Designing an antibody against a bacterial plasmid stabilization protein

The target is a plasmid stabilization system protein from bacteria of the candidate phyla, with this sequence: MELRFRESAVVDVRTFVTSYIEGFFELYSDTGIWSEDAILQNVFSNGEKLFRDLYDAIEMQLSGSRVLGRKKLDRGWYECRFRSGTRLIIVYYSEDKKARIRWIESMHIERKPIIF

Its binding site is mostly helical, and the starting antibody Fv is: VH: DVQLQESGPSLVKPSQTLSLTCSVTGDSITSDYWSWIRKFPGNRLEYMGYVAYYGFTAYNPSLKSRISITRDTSKNQYYLDLNSVTTEDTATYYCANLKNDYWGQGTLVTVSA VL: DIVLTQSPATLSVTPGNSVSLSCRASQSKIALKHWYQQKSHESPRLLIKYASTRVSGIPSRFSGSGSGTDFTLSINSVETEDFGMYFCQQDSVFTVTFGGGTKLEIK

Here is the predicted structure of the unmutated complex.
Amino acid sequence: MELRFRESAVVDVRTFVTSYIEGFFELYSDTGIWSEDAILQNVFSNGEKLFRDLYDAIEMQLSGSRVLGRKKLDRGWYECRFRSGTRLIIVYYSEDKKARIRWIESMHIERKPIIF
Amino acid sequence: DVQLQESGPSLVKPSQTLSLTCSVTGDSITSDYWSWIRKFPGNRLEYMGYVAYYGFTAYNPSLKSRISITRDTSKNQYYLDLNSVTTEDTATYYCANLKNDYWGQGTLVTVSA
Amino acid sequence: DIVLTQSPATLSVTPGNSVSLSCRASQSKIALKHWYQQKSHESPRLLIKYASTRVSGIPSRFSGSGSGTDFTLSINSVETEDFGMYFCQQDSVFTVTFGGGTKLEIK
Repeated sequence: MELRFRESAVVDVRTFVTSYIEGFFELYSDTGIWSEDAILQNVFSNGEKLFRDLYDAIEMQLSGSRVLGRKKLDRGWYECRFRSGTRLIIVYYSEDKKARIRWIESMHIERKPIIF
Repeated sequence: DVQLQESGPSLVKPSQTLSLTCSVTGDSITSDYWSWIRKFPGNRLEYMGYVAYYGFTAYNPSLKSRISITRDTSKNQYYLDLNSVTTEDTATYYCANLKNDYWGQGTLVTVSA
Repeated sequence: DIVLTQSPATLSVTPGNSVSLSCRASQSKIALKHWYQQKSHESPRLLIKYASTRVSGIPSRFSGSGSGTDFTLSINSVETEDFGMYFCQQDSVFTVTFGGGTKLEIK
């Protein structure tokens, strides 16, 4: 199955990562210890890693021919719940069996406290 | 060493689709962000969009209805399609990986009847 | 949408003199800020990343400063190879914007 992402799912991940970056930028700025440039470099580096790690986890969980533990929903959608590390991820997807495409329709990503 | 090279037609008629290829050697396009940027005759740069890992794309909103960026990982190439071009799309087109400051040499595409 | 306004649009300078190029964002956003140079018949190249960090191999006469919405590229003792276009750029995780450019030309 080929994974493809609906715009709504891409927005869900982008919104989550943007909130992560903004939260850390605010936290580091409140300390008064680092320059703006140092804070920006750190939060963008960590945000990019988070963005990649989320998609790697989705690929690992959902790219196979069978998705273990899926729950069938109304209107031909499925729910898949899994953890990437300690972070709960809930993915809502549909399948176009003729095209052999699994469409990631939306997702919810658990927010975690940021610990240094 | 990483090299990016643009290829495609240098002349496109109005209302047609502008199609370009970026060939990448020395690095894999399966990871990171691979962009298209253009420079207009007045020397203004415009970021057009990217394709990235897992085939994710993002486009400049001003182009969203007309642009498509795709890739073929088996050929290590990525592509620009710009639909319904006008003379205002005349520009030098660059492929680039901005994170690593890798740029192609640029290709001039003229849109005229 | 964020607009990056560069000033001046054109800057004429005698080699040996120093110049400053300005870039202003239309609104404040959490974004990385960069400066590019493009000489005639060449591809753009990155000069300054993260507002003030000079890229390896870039001469020390180039420096960047500023924060928030206002950023400056400074060139001390301009050399003849420095003439060309200069662009500021903002990079958020998901959007990239270039400024309109400043042309640095011989006086």

The site mixes hydrophobic residues, including Ile21, Leu40, Phe44, Phe51 and Tyr55, with charged ones such as Arg14, Asp37, Glu48, Arg52 and Asp56. Antibody residues are marked HC (heavy chain) or LC (light chain) and numbered sequentially along each chain; unmarked residues belong to the target. All structures and binding changes here are computed, not measured at the bench. Each mutant is made from, and compared with, the current lead, which at first is the starting Fv.

LC threonine 95 to glutamine changes a CDR-L3 residue with no lasting target contact. Is the predicted effect on affinity positive, negative, or null? Essentially null, and the replacement is not kept. Glutamine finds no steady partner either, which probably explains the indifference.

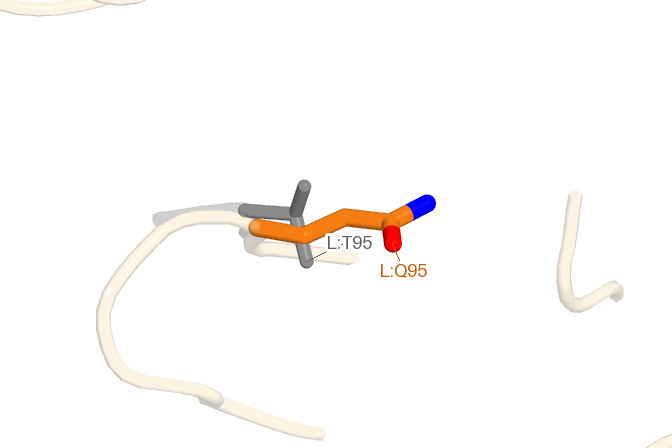
LC threonine 95 to glutamine, with the old side chain gray and the new one orange; target residues, blue in these close-ups, are too distant to appear here. The close-ups each come from a single predicted structure, whose polar contacts are dashed; the text goes by what most predictions agree on, which may be fewer bonds.

This mutant combines HC tyrosine 50 to proline, HC phenylalanine 56 to leucine, LC isoleucine 30 to serine and LC leucine 32 to valine. HC Tyr50 hydrogen-bonds to Arg14, HC Phe56 rests on Phe5 and Tyr55, and the LC pair covers Glu22, Phe25, Leu40 and Phe44. Should it be considered a gain-of-binding variant? No, it is predicted to lose binding heavily and is dropped. It cannot be placed reliably on the target. Shrinking side chains on both chains plausibly removes too much contact surface.

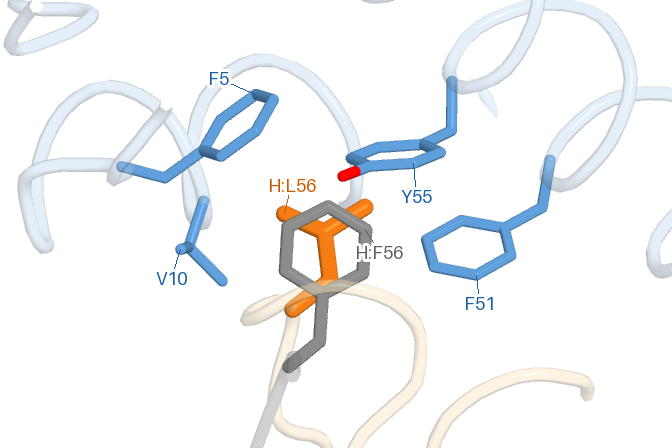
HC phenylalanine 56 to leucine, beside target Phe5, Val10, Phe51 and Tyr55.

LC Lys33 grazes Glu36 and Leu40, LC Tyr50 lies against Gln41, and LC Ser52 hydrogen-bonds to Asp37. What do LC lysine 33 to arginine, LC tyrosine 50 to leucine and LC serine 52 to histidine do to the interaction? They loosen it greatly in the prediction, so the current lead stays. The binding geometry is uncertain, leaving no contacts to explain the loss.

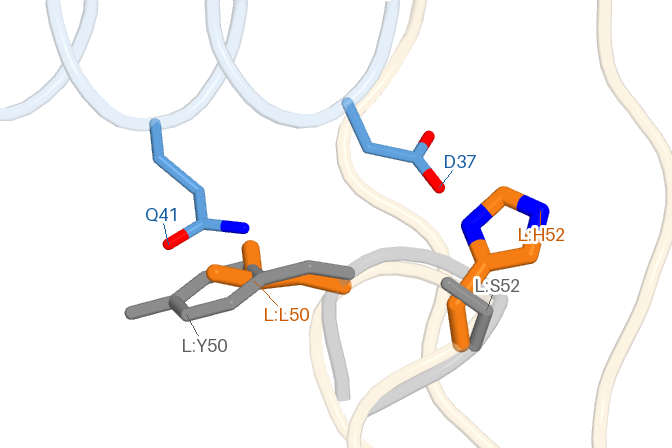
LC tyrosine 50 to leucine and LC serine 52 to histidine, overlaid on the earlier pose near target Asp37 and Gln41.

HC tyrosine 50 to phenylalanine, HC tyrosine 53 to asparagine and HC phenylalanine 56 to methionine all fall in CDR-H2. HC Tyr53 hydrogen-bonds to Glu48 and leans on Phe51 and Arg52, while the other two reach Arg14, Phe5 and Tyr55. How does this mutant bind compared with the current lead? It is predicted to bind much more weakly and is discarded. No dependable complex emerges. Losing two aromatic rings and both tyrosine hydroxyls may be responsible.

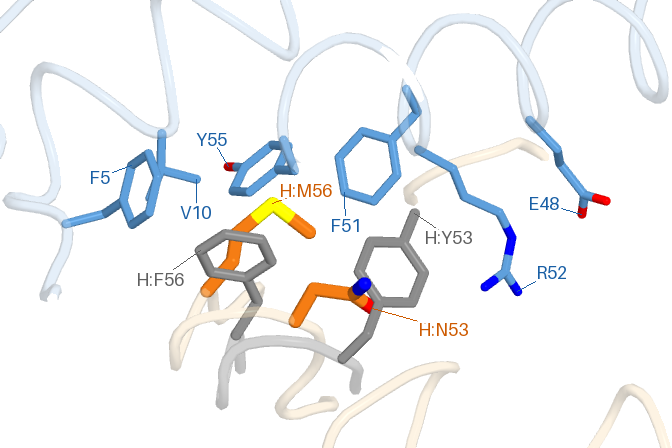
HC phenylalanine 56 to methionine and HC tyrosine 53 to asparagine, near target Phe5, Glu48, Phe51 and Tyr55.

Take HC tyrosine 53 to phenylalanine, LC leucine 32 to phenylalanine and LC alanine 51 to leucine. HC Tyr53 bonds to Glu48, LC Leu32 touches Leu40 and Phe44, and LC Ala51 brushes Asp37. Is binding weaker or stronger? Weaker, as modelled, and the mutant is set aside. HC Phe53 keeps Phe51 and Arg52 but cannot bond to Glu48. LC Phe32 adds Gln41, while LC Ser52 loses its bond to Asp37. The lost hydrogen bonds may outweigh the added packing in this combination.

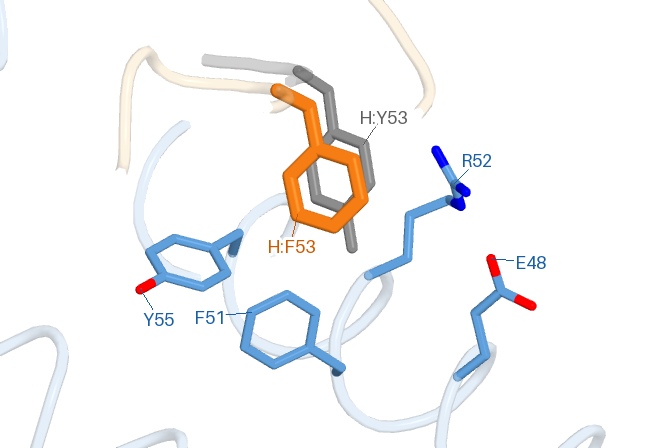
HC tyrosine 53 to phenylalanine, among target Glu48, Phe51, Arg52 and Tyr55.

HC Tyr54 lies along Tyr55, Asp56 and Glu59 and hydrogen-bonds to Asp56; LC Leu32 and LC Tyr50 cover Leu40, Phe44 and Gln41. Are HC tyrosine 54 to isoleucine, LC leucine 32 to tyrosine and LC tyrosine 50 to glycine together expected to enhance or reduce affinity? They are expected to reduce it and are not adopted. The pose is too doubtful to interpret, although removing two contacting rings is a plausible cost.

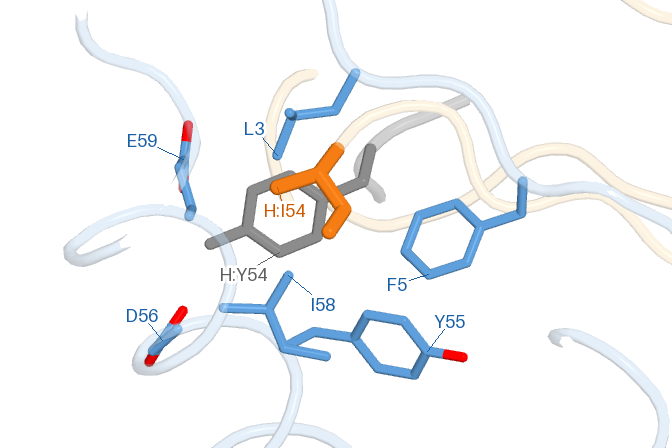
HC tyrosine 54 to isoleucine, near target Tyr55, Asp56 and Glu59.

HC tyrosine 53 to tryptophan, alone, changes the ring facing Glu48, Phe51 and Arg52. Is the predicted effect on affinity positive, negative, or null? Positive, and this mutant becomes the current lead. HC Trp53 gives up the Glu48 bond but touches Tyr55 as well as Phe51 and Arg52. HC Tyr54 trades Asp56 and Glu59 for Phe51 and a bond to Arg14, and HC Phe56 gains Glu7. Broader coverage of the aromatic patch, with these rearrangements, apparently more than repays the lost bonds.

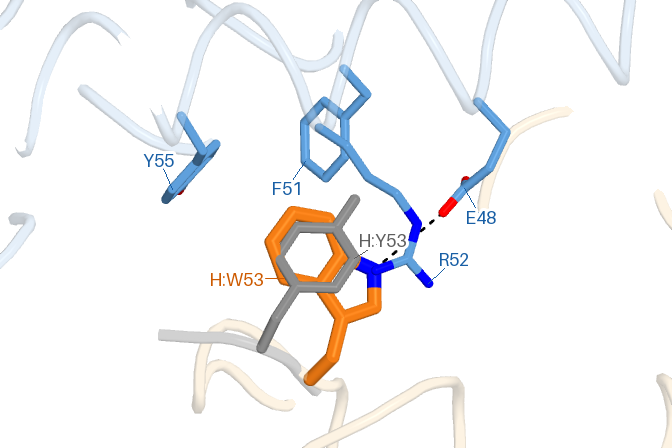
HC tyrosine 53 to tryptophan, among target Glu48, Phe51, Arg52 and Tyr55.

HC Tyr33 now only skims Phe51. LC Val93 meets Thr18, Ile21 and Phe44, and LC Phe94 meets Arg14, Val17 and Phe51. Do HC tyrosine 33 to tryptophan, LC valine 93 to leucine and LC phenylalanine 94 to valine make a gain-of-binding variant? No, it loses predicted binding and is left behind. LC Val94 retains only Arg14, and LC Leu93 loses Thr18. HC Trp33 reaches Glu48, but HC Asp32 also ends up near that acid. Poorer hydrophobic coverage and charge repulsion could both contribute.

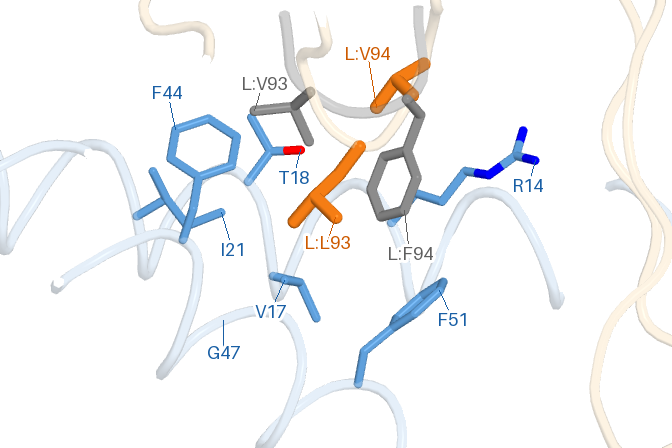
LC valine 93 to leucine and LC phenylalanine 94 to valine, near target Arg14, Val17, Ile21, Phe44 and Phe51.

What does HC tryptophan 53 to arginine, at the contact with Phe51, Arg52 and Tyr55, do to the interaction? It sharply loosens the modelled interaction, so tryptophan stays. The antibody has no trustworthy placement. Arginine probably fits badly because it removes an aromatic ring and brings positive charge toward Arg52.

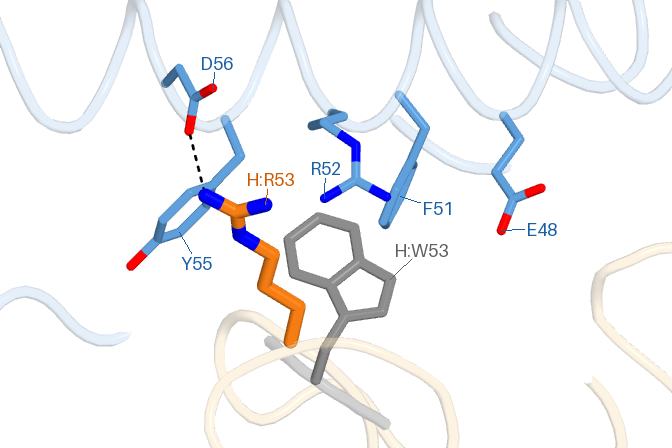
HC tryptophan 53 to arginine, near target Glu48, Phe51, Arg52 and Tyr55.

HC alanine 58 to isoleucine, LC tyrosine 50 to leucine and LC valine 93 to phenylalanine alter, respectively, a faint contact with Arg14, a contact with Gln41, and packing against Thr18, Ile21 and Phe44. How does this mutant bind compared with the current lead? It is predicted to bind about as well and is not carried forward. HC Ile58 presses on Arg14, LC Leu50 keeps Gln41, and LC Phe93 spreads across Val17, Ile21, Phe44, Gly47 and Glu48. However, HC Tyr50 and HC Tyr54 lose their bonds to Arg14, so gains and losses may cancel.

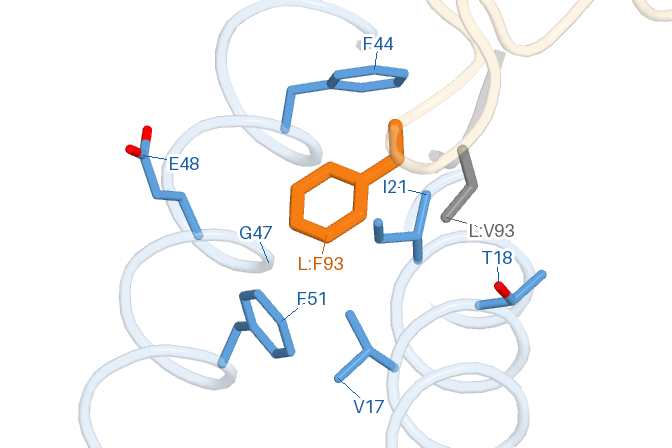
LC valine 93 to phenylalanine, near target Val17, Ile21, Phe44 and Glu48.

HC Tyr54 bonds to Arg14 and touches Phe51 and Tyr55, HC Phe56 covers Glu7, Val10 and Arg14, and LC Ala51 just reaches Asp37. Is binding weaker or stronger with HC tyrosine 54 to aspartate, HC phenylalanine 56 to lysine and LC alanine 51 to lysine? Far weaker by prediction, and the current lead stands. The new residues form salt bridges with Arg52, Asp56 and Glu36, respectively, but the antibody shifts and HC Trp53 leaves Phe51 and Tyr55. Ion pairs, which must compete with water, seem a poor substitute for this aromatic packing.

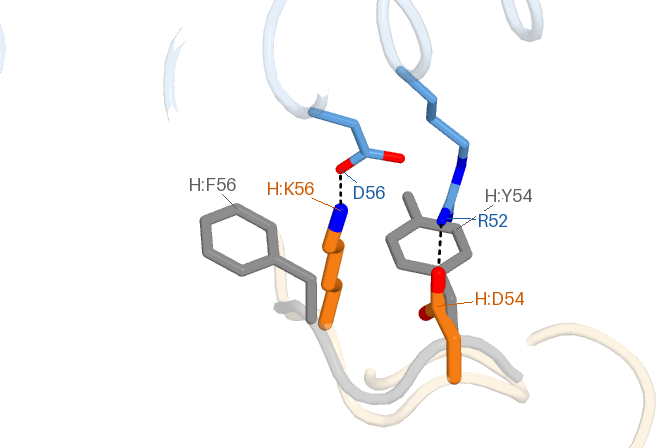
HC phenylalanine 56 to lysine and HC tyrosine 54 to aspartate near target Arg52 and Asp56, with the old binder overlaid on the new pose.

HC phenylalanine 56 to tyrosine adds a hydroxyl to the ring against Glu7, Val10 and Arg14. Is it expected to enhance or reduce affinity? Neither to any clear degree, so it is not kept. HC Tyr56 holds only Val10, and HC Tyr54 loses its Arg14 bond, suggesting that those lost contacts matter little here.

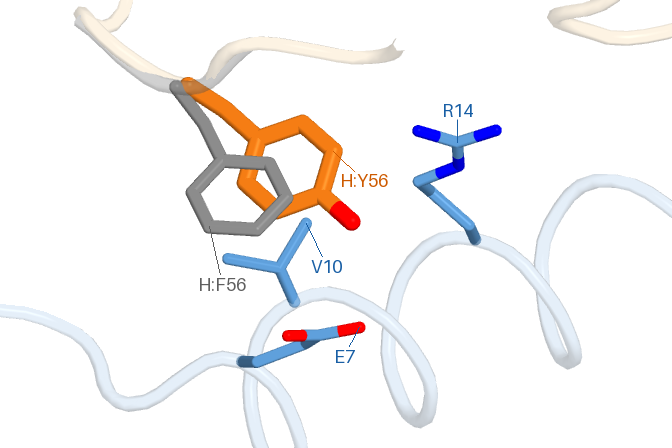
HC phenylalanine 56 to tyrosine, beside target Glu7, Val10 and Arg14.

HC Trp53 covers Phe51, Arg52 and Tyr55, HC Phe56 covers Glu7, Val10 and Arg14, and HC Thr57 scarcely meets Arg14. Is the predicted effect of HC tryptophan 53 to phenylalanine, HC phenylalanine 56 to asparagine and HC threonine 57 to phenylalanine positive, negative, or null? Strongly positive, and all three pass into the current lead. HC Phe53 keeps the tryptophan's partners, and HC Asn56 settles against Phe51 and Tyr55. HC Phe57 takes over Glu7 and Val10 while its backbone bonds to Arg14. HC Tyr50 and HC Tyr54 lose their Arg14 bonds, and the latter returns to Asp56. Moving a ring one position along may let the loop cover both patches better, but no single replacement can be credited.

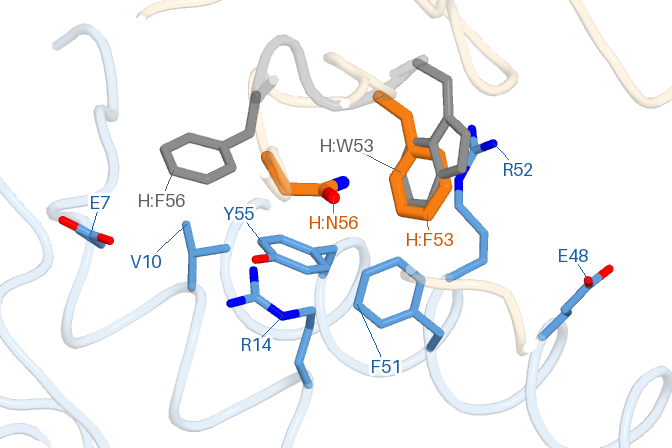
HC tryptophan 53 to phenylalanine and HC phenylalanine 56 to asparagine, near target Glu7, Val10, Arg14, Phe51 and Tyr55.

Consider HC tyrosine 50 to isoleucine, HC phenylalanine 53 to histidine and LC isoleucine 30 to leucine. HC Tyr50 now grazes Arg14 and Phe51, HC Phe53 covers Phe51, Arg52 and Tyr55, and LC Ile30 meets Glu22, Phe25 and Phe44. Is this a gain-of-binding variant? No, computed binding falls steeply, and it is dropped. LC Leu30 keeps the same partners, while HC Ile50 has no steady one. HC His53 bonds to Asp56 and, through its backbone, to Tyr55, but the packing at this position disappears. That loss is a likely cause.

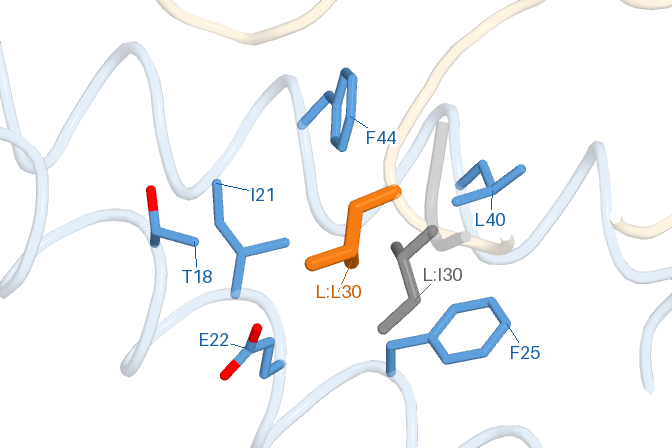
LC isoleucine 30 to leucine, near target Glu22, Phe25 and Phe44.

HC Phe53 and HC Asn56 share Phe51 and Tyr55, while HC Tyr54 engages Tyr55, Asp56 and Glu59. What do HC phenylalanine 53 to tyrosine, HC tyrosine 54 to arginine and HC asparagine 56 to phenylalanine do to the interaction? They are predicted to loosen it severely, and none is retained. With no reliable arrangement to inspect, the cause stays open. Both new aromatics appear in earlier leads, which casts suspicion on the arginine or on crowding beside HC Phe57.

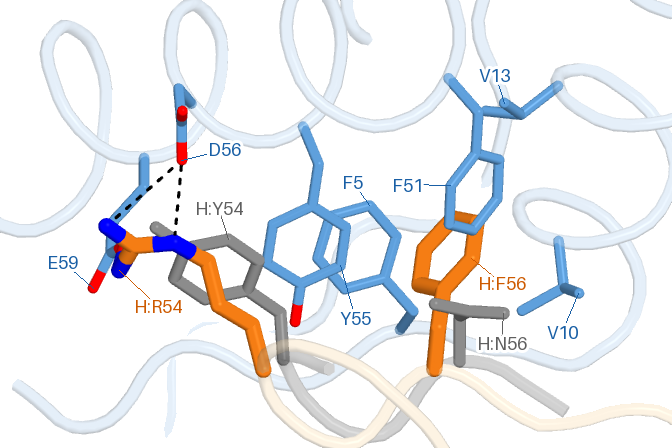
HC tyrosine 54 to arginine and HC asparagine 56 to phenylalanine, near target Phe51, Tyr55, Asp56 and Glu59.

HC phenylalanine 53 to isoleucine and HC tyrosine 54 to arginine remove the rings against Phe51, Arg52, Tyr55, Asp56 and Glu59, and come with LC alanine 51 to arginine beside Asp37. Is binding weaker or stronger? Much weaker in the model, so the current lead remains. HC Arg54 pairs with Asp56, and LC Arg51 with Glu36 and Asp37. Yet HC Ile53 makes no lasting contact, HC Asn56 loses Phe51, and HC Phe57 loses Glu7. Again, salt bridges appear unable to repay lost packing.

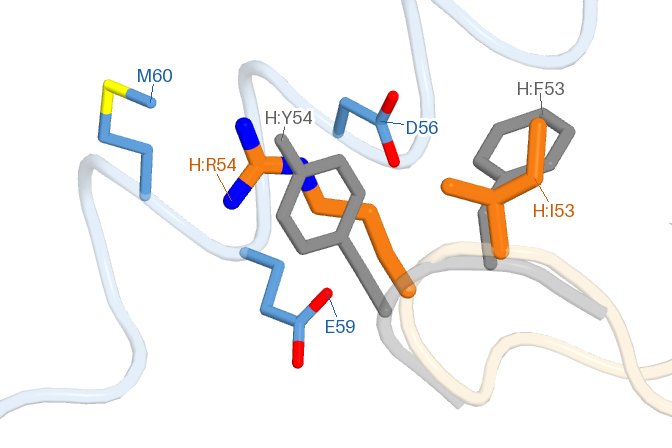
HC tyrosine 54 to arginine and HC phenylalanine 53 to isoleucine near target Asp56, Glu59 and Met60, with the old binder overlaid on the new pose.

HC Phe53 rests on Phe51, Arg52 and Tyr55, LC Ala51 brushes Asp37, LC Asp91 brushes Phe44, and LC Val96 has no steady partner. Are HC phenylalanine 53 to tyrosine, LC alanine 51 to threonine, LC aspartate 91 to glutamate and LC valine 96 to serine expected to enhance or reduce affinity? They are expected to enhance it, and all four are kept. HC Tyr53 preserves the packing and adds hydrogen bonds to Glu48 and the Arg52 backbone. HC Tyr33 also bonds to Glu48, and LC Thr51 to Asp37, while LC Glu91 and LC Ser96 gain no contacts. Adding hydrogen bonds around a preserved ring probably helps, though the replacements are not tested separately.

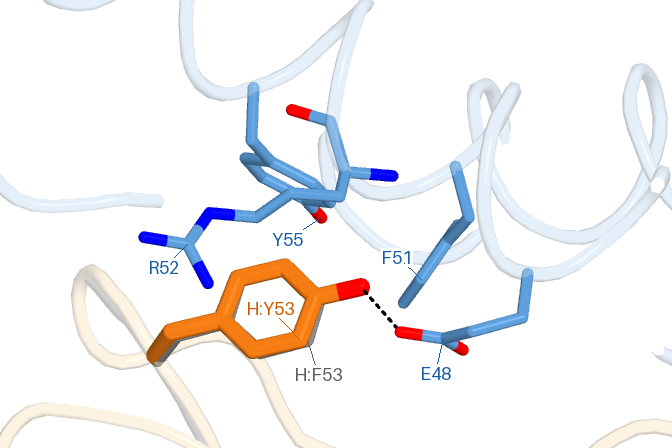
HC phenylalanine 53 to tyrosine, among target Glu48, Phe51, Arg52 and Tyr55.

This mutant is the best design overall, with a confidently modelled interface and far better predicted binding than the start: VH: DVQLQESGPSLVKPSQTLSLTCSVTGDSITSDYWSWIRKFPGNRLEYMGYVAYYGNFAYNPSLKSRISITRDTSKNQYYLDLNSVTTEDTATYYCANLKNDYWGQGTLVTVSA VL: DIVLTQSPATLSVTPGNSVSLSCRASQSKIALKHWYQQKSHESPRLLIKYTSTRVSGIPSRFSGSGSGTDFTLSINSVETEDFGMYFCQQESVFTSTFGGGTKLEIK

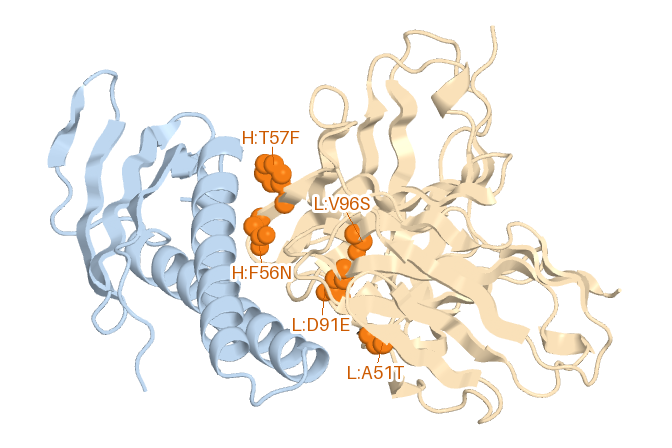
The whole final complex, with the target pale blue, the antibody pale orange, and side chains that differ from the start as orange spheres.

Against this target, the predictions favor an aromatic CDR-H2 laid across Phe51, Arg52 and Tyr55. The clearest evidence is at HC position 53, where tryptophan alone helps and arginine alone does great harm. Phenylalanine also serves in a lead, and tyrosine offers both packing and a bond to Glu48, which it shares with HC Tyr33. Judging from combined replacements, the favored loop also has HC Tyr54 at Asp56, the smaller HC Asn56 at Phe51 and Tyr55, and HC Phe57 at Glu7 and Val10.

On the light chain, the favored design keeps hydrophobic LC Ile30, LC Leu32 and LC Val93 over Ile21, Phe25, Leu40 and Phe44, and aromatic LC Phe94 at Arg14, Val17 and Phe51. Small, polar LC Thr51 meets Asp37. The predictions argue against shrinking several contact residues at once and against exchanging the CDR-H2 rings for charged side chains, even when salt bridges result. They favor keeping the packing and adding hydrogen bonds around it.